The starting design was a nanobody modelled against a GntR family transcriptional regulator from Clostridiaceae. Its CDR2 loop lay across two target helices, while CDR1 and CDR3 gathered around the acidic end of one of them, with CDR3 reaching on to a neighbouring strand and loop. All structures and outcomes described here were computed, and none was measured in the laboratory.

Target sequence: MLDFSDLQMNDLSPIYTQIVRYVKIRILRKDVANGEELPSRRILSATLGVNPNTIQKAYRIMEEEGFIVTYLGSKSILQFDDPTVEMIREDLLRGELSAFISEVKKMGYDRDKTCTLIREFWEKY

Starting nanobody sequence: QVKLEESGGGSVQAGGSLRLSCAASGHFRVRIQMGWFRQVPGKEREGVARINIRTGYSWYADSVRDRFTISQDNAKNTVYLQMNSLKLEDTAIYYCTLLVILSGPERERAEVWGQGTQVTVSS

The predicted pose of the binder on its target:
């Protein structure tokens, strides 16, 4: 069963988007398996201290994005293939890069200075 | 019922271009993914391209990457496959596929296939 115990949430985005992002990252890190069961809506609500409707929204989004399946009246499981993993990677990576590039351009950084900073900081984090 | 209507197949000389279309219709709640598989007679079907409807991000088989482009028109529940720089080995029957959540209280997930359209590339 997928364990959410290390999920650290913040107030910067809706809780359901943080849950969806967390699962996507777990898939990309390969520390969860295809076919692994997700906690029930009620169990996860109790674990995270979050409204069950918020959990339901997160699970519905993941179902509609195609990397979980919910069986009738029962459990939700991870279901993804290599094409789906590639699409998840593009979604998350492109979003992070877009936000970063937008901010550094606002600070007046050009491409070369930005690349220099990335190389320097890569070893620190 | 959920149906796929495919169009755009045909014959073209090597180096040419074709554009396939696939429109989804019927009673469904959400399209999850759409794309194409292809089959050369006597061989297994292989994935060609796929798009995630919600996110807009796409996947391509290595053999077609940089030559084929999948795109969508969500107002028409339609996806397109632009096939450029066609090669003899692209000759196949191309099947549109749809992964969908059906209408109804059960939100049943289904995989729907088109009838297939022939693409023939000649020298």
């Amino acid at each position: 069963m997928l364990d959410f115990s290390d999920l650290q949430m913040n107030d910067l985005s809706p809780i359901y988007t943080q849950i969806v992002r967390y699962v996507k990252i777990r898939i990309l890190r390969k520390d969860v398996a295809n076919g692994e069961e997700l906690p029930s809506r009620r169990i996860l609500s109790a674990t995270l201290g979050v409204n069950p409707n918020t959990i339901q929204k997160a699970y519905r989004i993941m179902e509609e994005e195609g990397f979980i399946v919910t069986y009738l009246g029962s459990k939700s499981i991870l279901q993804f293939d290599d094409p789906t993993v590639e699409m998840i990677r593009e979604d998350l990576l492109r979003g992070e890069l877009s936000a970063f590039i937008s901010e550094v351009k606002k600070m007046g950084y050009d491409r070369d200075k930005t690349c220099t900073l990335i190389r320097e900081f890569w070893e620190k984090y | 019922q959920v149906k796929l209507e495919e169009s755009g197949g045909g014959s073209v000389q090597a180096g040419g271009s074709l554009r396939l279309s696939c429109a989804a219709s019927g009673h469904f709640r959400v399209r999850i993914q759409m794309g194409w598989f292809r089959q050369v007679p006597g061989k297994e079907r292989e994935g060609v391209a796929r798009i995630n409807i919600r996110t807009g991000y796409s996947w391509y088989a290595d053999s077609v990457r940089d030559r084929f482009t999948i795109s969508q028109d969500n107002a028409k529940n339609t996806v397109y496959l632009q096939m450029n720089s066609l090669k003899l080995e692209d000759t196949a029957i191309y099947y549109c596929t749809l992964l969908v959540i059906l209408s109804g209280p059960e939100r049943e997930r289904a995989e729907v296939w088109g009838q297939g359209t022939q693409v023939t590339v000649s020298s």

Residues are numbered sequentially along each chain, without an antibody numbering scheme. Each round made one mutation in the nanobody and compared the result with the reference, the best design up to that point.

Round 1 changed isoleucine 101 to phenylalanine in CDR3, and predicted affinity fell sharply. Ile101 had packed against the target's Glu63, whereas the variant could not be placed on the target with confidence. Both side chains are hydrophobic, so shape was the likelier problem: a rigid ring may not fit where a branched chain did.

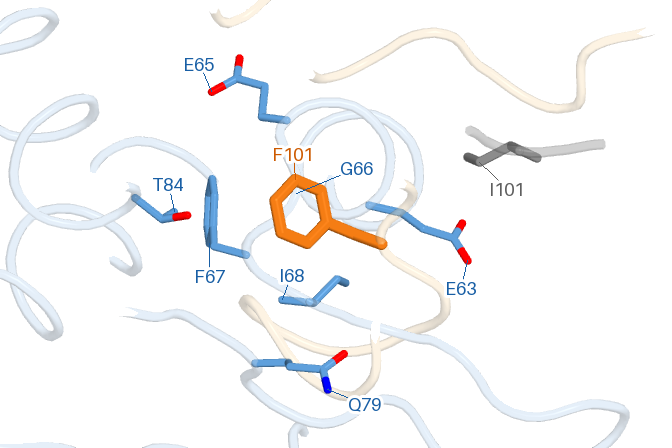
Isoleucine 101 to phenylalanine, overlaid on the reference pose near target Glu63, Gly66 and Ile68, with the old side chain gray, the new one orange and target residues blue. Each close-up shows one of several predicted models, with close polar atoms joined by dashes; the description keeps to bonds found in a majority of the models.

In round 2, arginine 107 to asparagine, also in CDR3, gave a far poorer predicted binder. The arginine had lain against the target's Arg60 and formed a salt bridge with Glu64. Asparagine is shorter and neutral, and losing both reach and charge may explain why no reliable pose emerged.

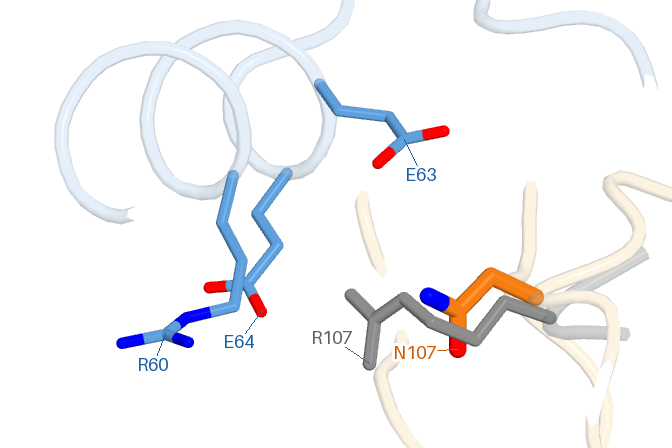
Arginine 107 to asparagine, overlaid on the reference pose beside target Arg60, Glu63 and Glu64.

Round 3 mutated arginine 54 to phenylalanine in CDR2, with a steep drop in predicted affinity. Arg54 had packed on the target's Ile61 and Glu65 and made salt bridges to Glu64 and Glu65. The variant's placement was uncertain, plausibly because a ring can offer packing but cannot balance the charge of two glutamates.

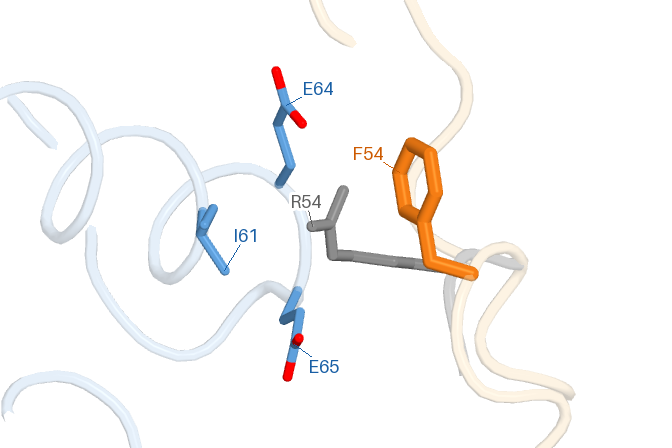
Arginine 54 to phenylalanine, overlaid on the reference pose beside target Ile61, Glu64 and Glu65.

Valine 30 to serine, in round 4, also made a much poorer predicted binder. This CDR1 valine had rested against the target's Glu64, and with serine no dependable pose was found. Glutamate has a hydrocarbon stem beneath its charged tip, which a small polar residue would probably cover less well.

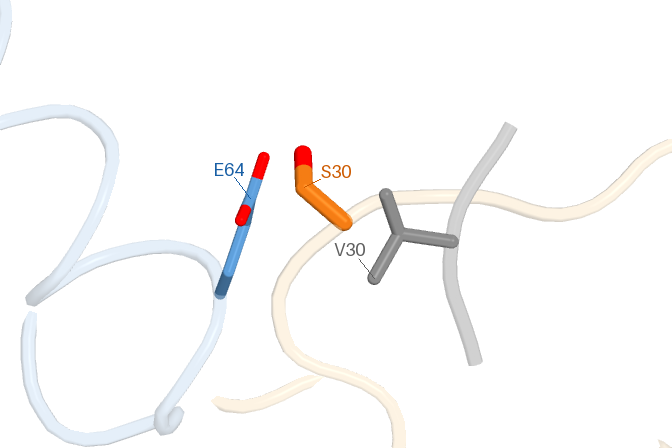
Valine 30 to serine, overlaid on the reference pose beside target Glu64.

Round 5 changed serine 58 to glycine in CDR2, and predicted affinity fell a long way. Ser58 had only grazed the target's Met87, so its contacts did not explain why the variant lacked a convincing pose. Glycine may have loosened the backbone between Tyr57 and Trp59, both of which lay on the target.

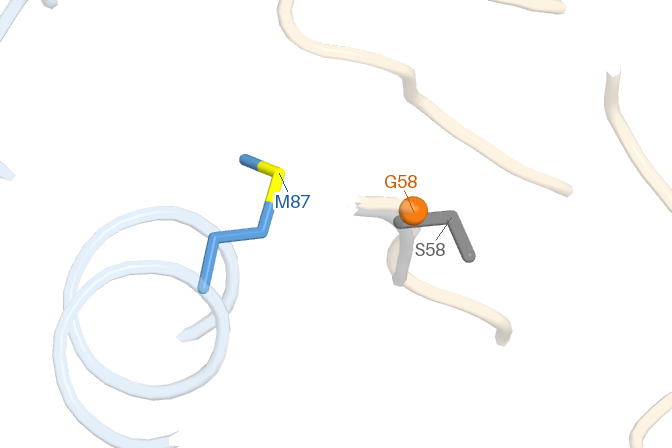
Serine 58 to glycine, overlaid on the reference pose near target Met87.

With tryptophan 59 to methionine in round 6, the nanobody became a far poorer predicted binder. This CDR2 tryptophan had covered the target's Pro83, Glu86 and Met87 along one helix and donated a hydrogen bond to Glu86. Methionine has neither the broad ring nor the donor, and the variant found no secure position.

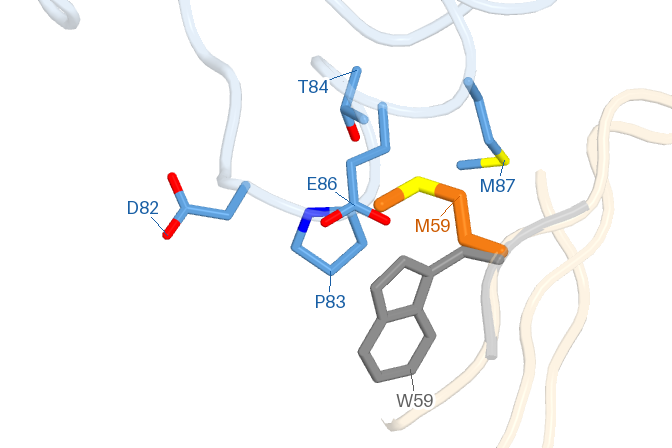
Tryptophan 59 to methionine, overlaid on the reference pose beside target Pro83, Glu86 and Met87.

Round 7 changed asparagine 52 to threonine in CDR2, and predicted affinity rose. Asn52 had made a hydrogen bond to the backbone of the target's Glu65, whereas Thr52 packed against that residue. The compact, branched side chain apparently fitted well enough to outweigh the lost bond. This variant became the reference.

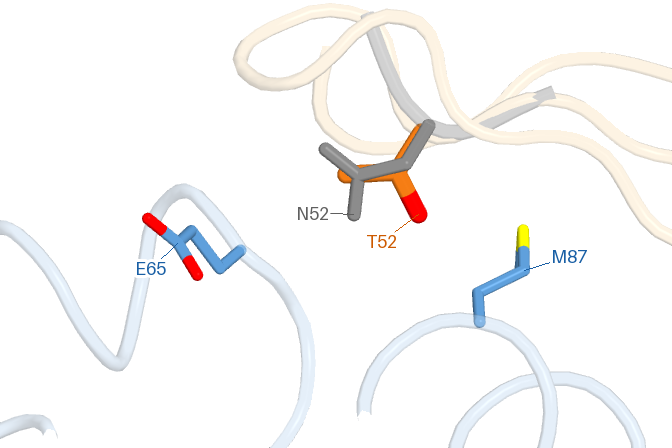
Asparagine 52 to threonine beside target Glu65 and Met87.

Round 8 tried tryptophan 59 to methionine on the new reference, and predicted affinity again fell steeply. Here Trp59 had still packed on the target's Pro83, Glu86 and Met87, but without the hydrogen bond. That methionine again gave no trustworthy pose suggested that the ring's packing mattered in its own right.

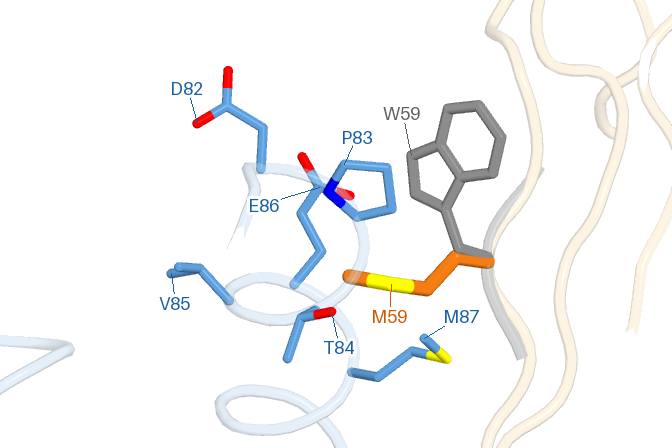
Tryptophan 59 to methionine, overlaid on the reference pose along target Pro83, Glu86 and Met87.

In round 9, tryptophan 59 to asparagine produced a much poorer predicted binder. Asparagine can donate a hydrogen bond but has little surface to lay over the target's Pro83 and Met87, and its pose was likewise unresolved. Together, the two substitutions implied a need for a large, flat side chain.

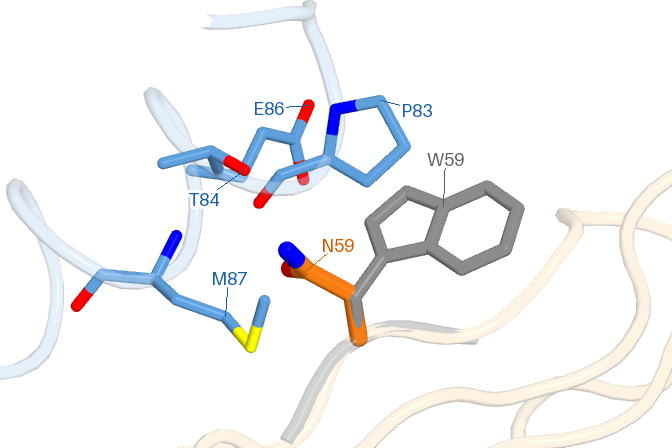
Tryptophan 59 to asparagine, overlaid on the reference pose beside target Pro83, Glu86 and Met87.

Round 10 mutated tyrosine 57 to alanine in CDR2 and yielded a better predicted binder. Tyr57 had packed against the target's Glu90, Asp91 and Arg94, while Ala57 sat against Met87 and Asp91. Elsewhere, the nanobody's Thr55 gained contact with Asp91, and its Arg109 lost a hydrogen bond to the backbone of the target's Ile68. Removing the ring may have let CDR2 settle closer to the helix. The new reference carried both Thr52 and Ala57.

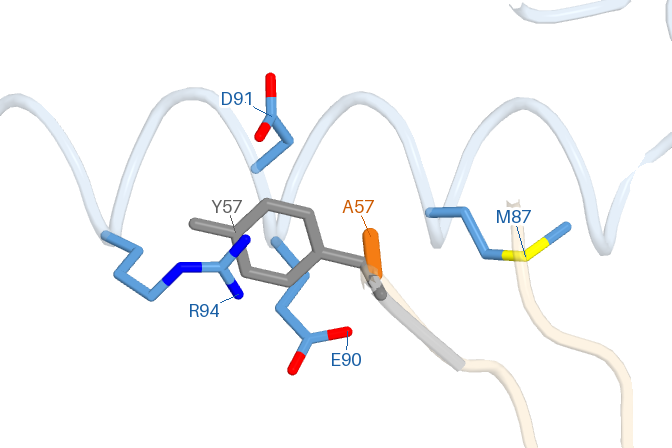
Tyrosine 57 to alanine beside target Met87, Glu90, Asp91 and Arg94.

Arginine 109 to tyrosine, in round 11, sent predicted affinity sharply down. This CDR3 arginine had packed on Val69 in the target's strand, but the tyrosine made no consistent contact. The pose shifted, and the nanobody's Arg107 lost its packing on the target's Arg60 and its salt bridge with Glu64. Relief from the like charge of Arg60 evidently did not compensate. Arg109 may therefore have helped to position the whole loop.

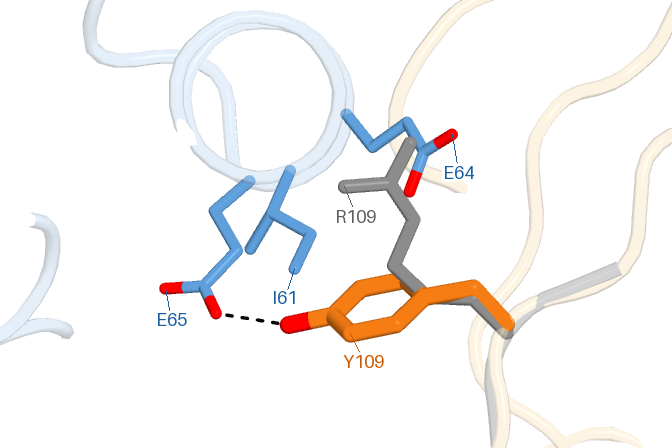
Arginine 109 to tyrosine near target Ile61, Glu64 and Glu65, with the reference overlaid on the variant's pose.

Round 12 changed isoleucine 32 to tyrosine in CDR1, giving a far poorer predicted binder. Like Val30, Ile32 had packed against the target's Glu64. The variant could not be positioned reliably, perhaps because the larger ring crowded the end of that helix.

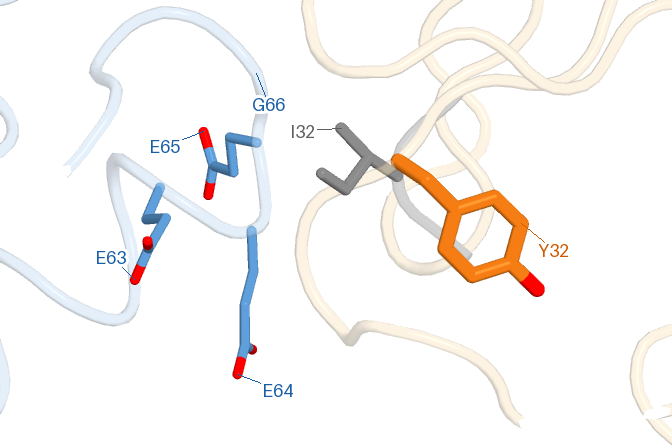
Isoleucine 32 to tyrosine, overlaid on the reference pose near target Glu63, Glu64 and Glu65.

After arginine 50 to threonine in round 13, predicted affinity dropped heavily. This CDR2 arginine had formed a salt bridge with the target's Asp81 while packing on Pro83 and Met87. Threonine was probably too short for that packing and had no charge to offer, and no clear pose remained.

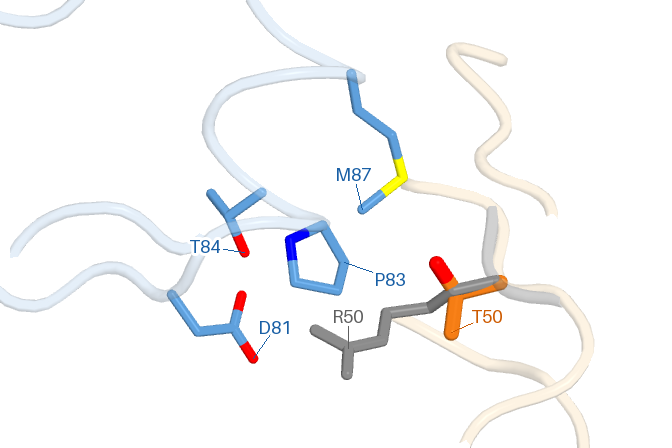
Arginine 50 to threonine, overlaid on the reference pose beside target Asp81, Pro83 and Met87.

Round 14 changed threonine 55 to serine in CDR2 and left predicted affinity about the same. Thr55 had packed on the target's Glu65 and Asp91, and its backbone had made a hydrogen bond to Arg94. Serine kept only the Asp91 contact, suggesting that the others contributed little. The reference retained threonine.

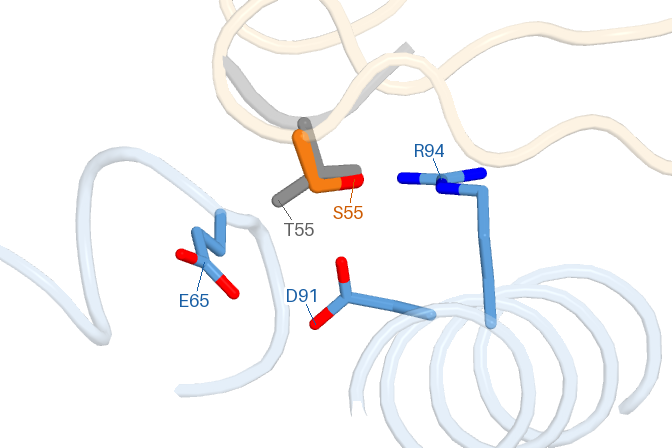
Threonine 55 to serine beside target Glu65, Asp91 and Arg94.

In round 15, serine 58 to tyrosine gave neither a better nor a poorer predicted binder. In the reference, the backbone of Ser58 had formed a hydrogen bond with the target's Glu90, whereas Tyr58 packed on that residue. Tolerance of so large a ring fitted the idea that glycine had suffered from flexibility, although it was tried on an earlier reference. Serine stayed.

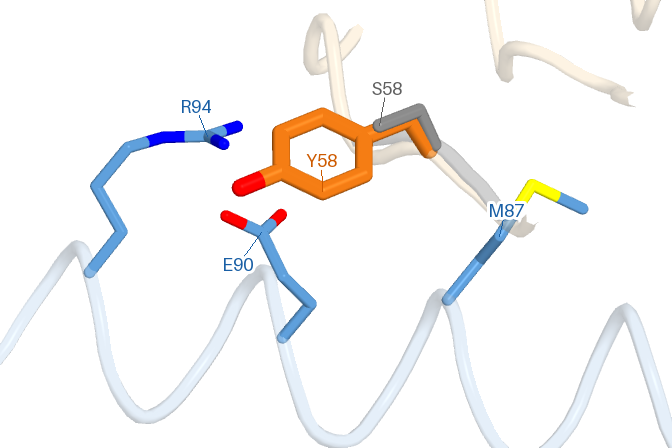
Serine 58 to tyrosine beside target Met87, Glu90 and Arg94.

Round 16 mutated glutamate 106 to aspartate in CDR3, and predicted affinity was essentially unchanged. Glu106 had packed on Leu72 in a target loop, which the shorter aspartate only brushed. Meanwhile, the nanobody's Arg109 regained its hydrogen bond to the backbone of the target's Ile68. These changes may have cancelled, or both may have been minor, and the mutation was not kept.

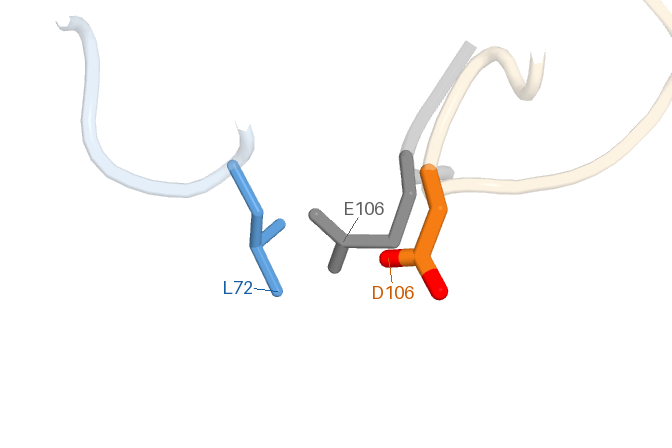
Glutamate 106 to aspartate beside target Leu72.

The best design overall was the reference from round 10, carrying asparagine 52 to threonine and tyrosine 57 to alanine. It was a far better predicted binder than the starting nanobody, and its interface was modelled with confidence.

Final nanobody sequence: QVKLEESGGGSVQAGGSLRLSCAASGHFRVRIQMGWFRQVPGKEREGVARITIRTGASWYADSVRDRFTISQDNAKNTVYLQMNSLKLEDTAIYYCTLLVILSGPERERAEVWGQGTQVTVSS

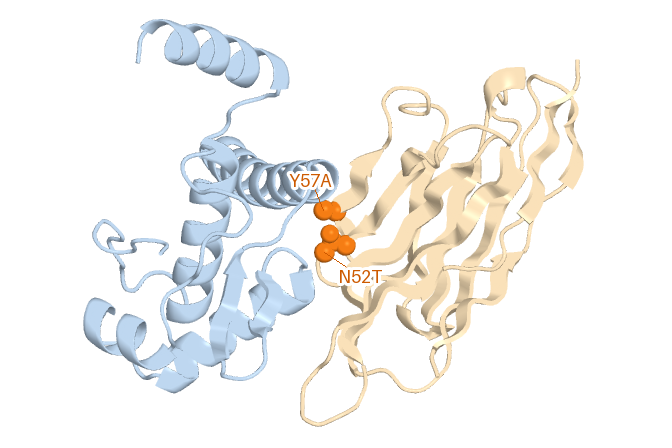
The whole final complex, with the target pale blue, the nanobody pale orange and the side chains that differ from the start as orange spheres.

Against this target, the predictions favored long, positive side chains facing the acidic residues. In the final model, the nanobody's Arg50 paired with the target's Asp81, Arg54 with Glu65, and Arg107 with Glu63 and Glu64, while Arg109 packed on Val69. They also favored branched hydrophobic residues at nanobody positions 30, 32 and 101, against the target's Glu64 and Glu63, and a broad tryptophan ring at 59 over Pro83, Glu86 and Met87. Compact residues did best at 52 and 57, where threonine met the target's Glu65 and alanine met Met87 and Asp91.

Nanobody positions 55, 58 and 106 allowed some variation, and the hydrogen bond from Gln33 to the target's Thr84 went untested. The predictions argued against replacing those arginines with neutral residues, putting aromatic rings at 32 or 101, shrinking 30 or 59, and placing glycine at 58.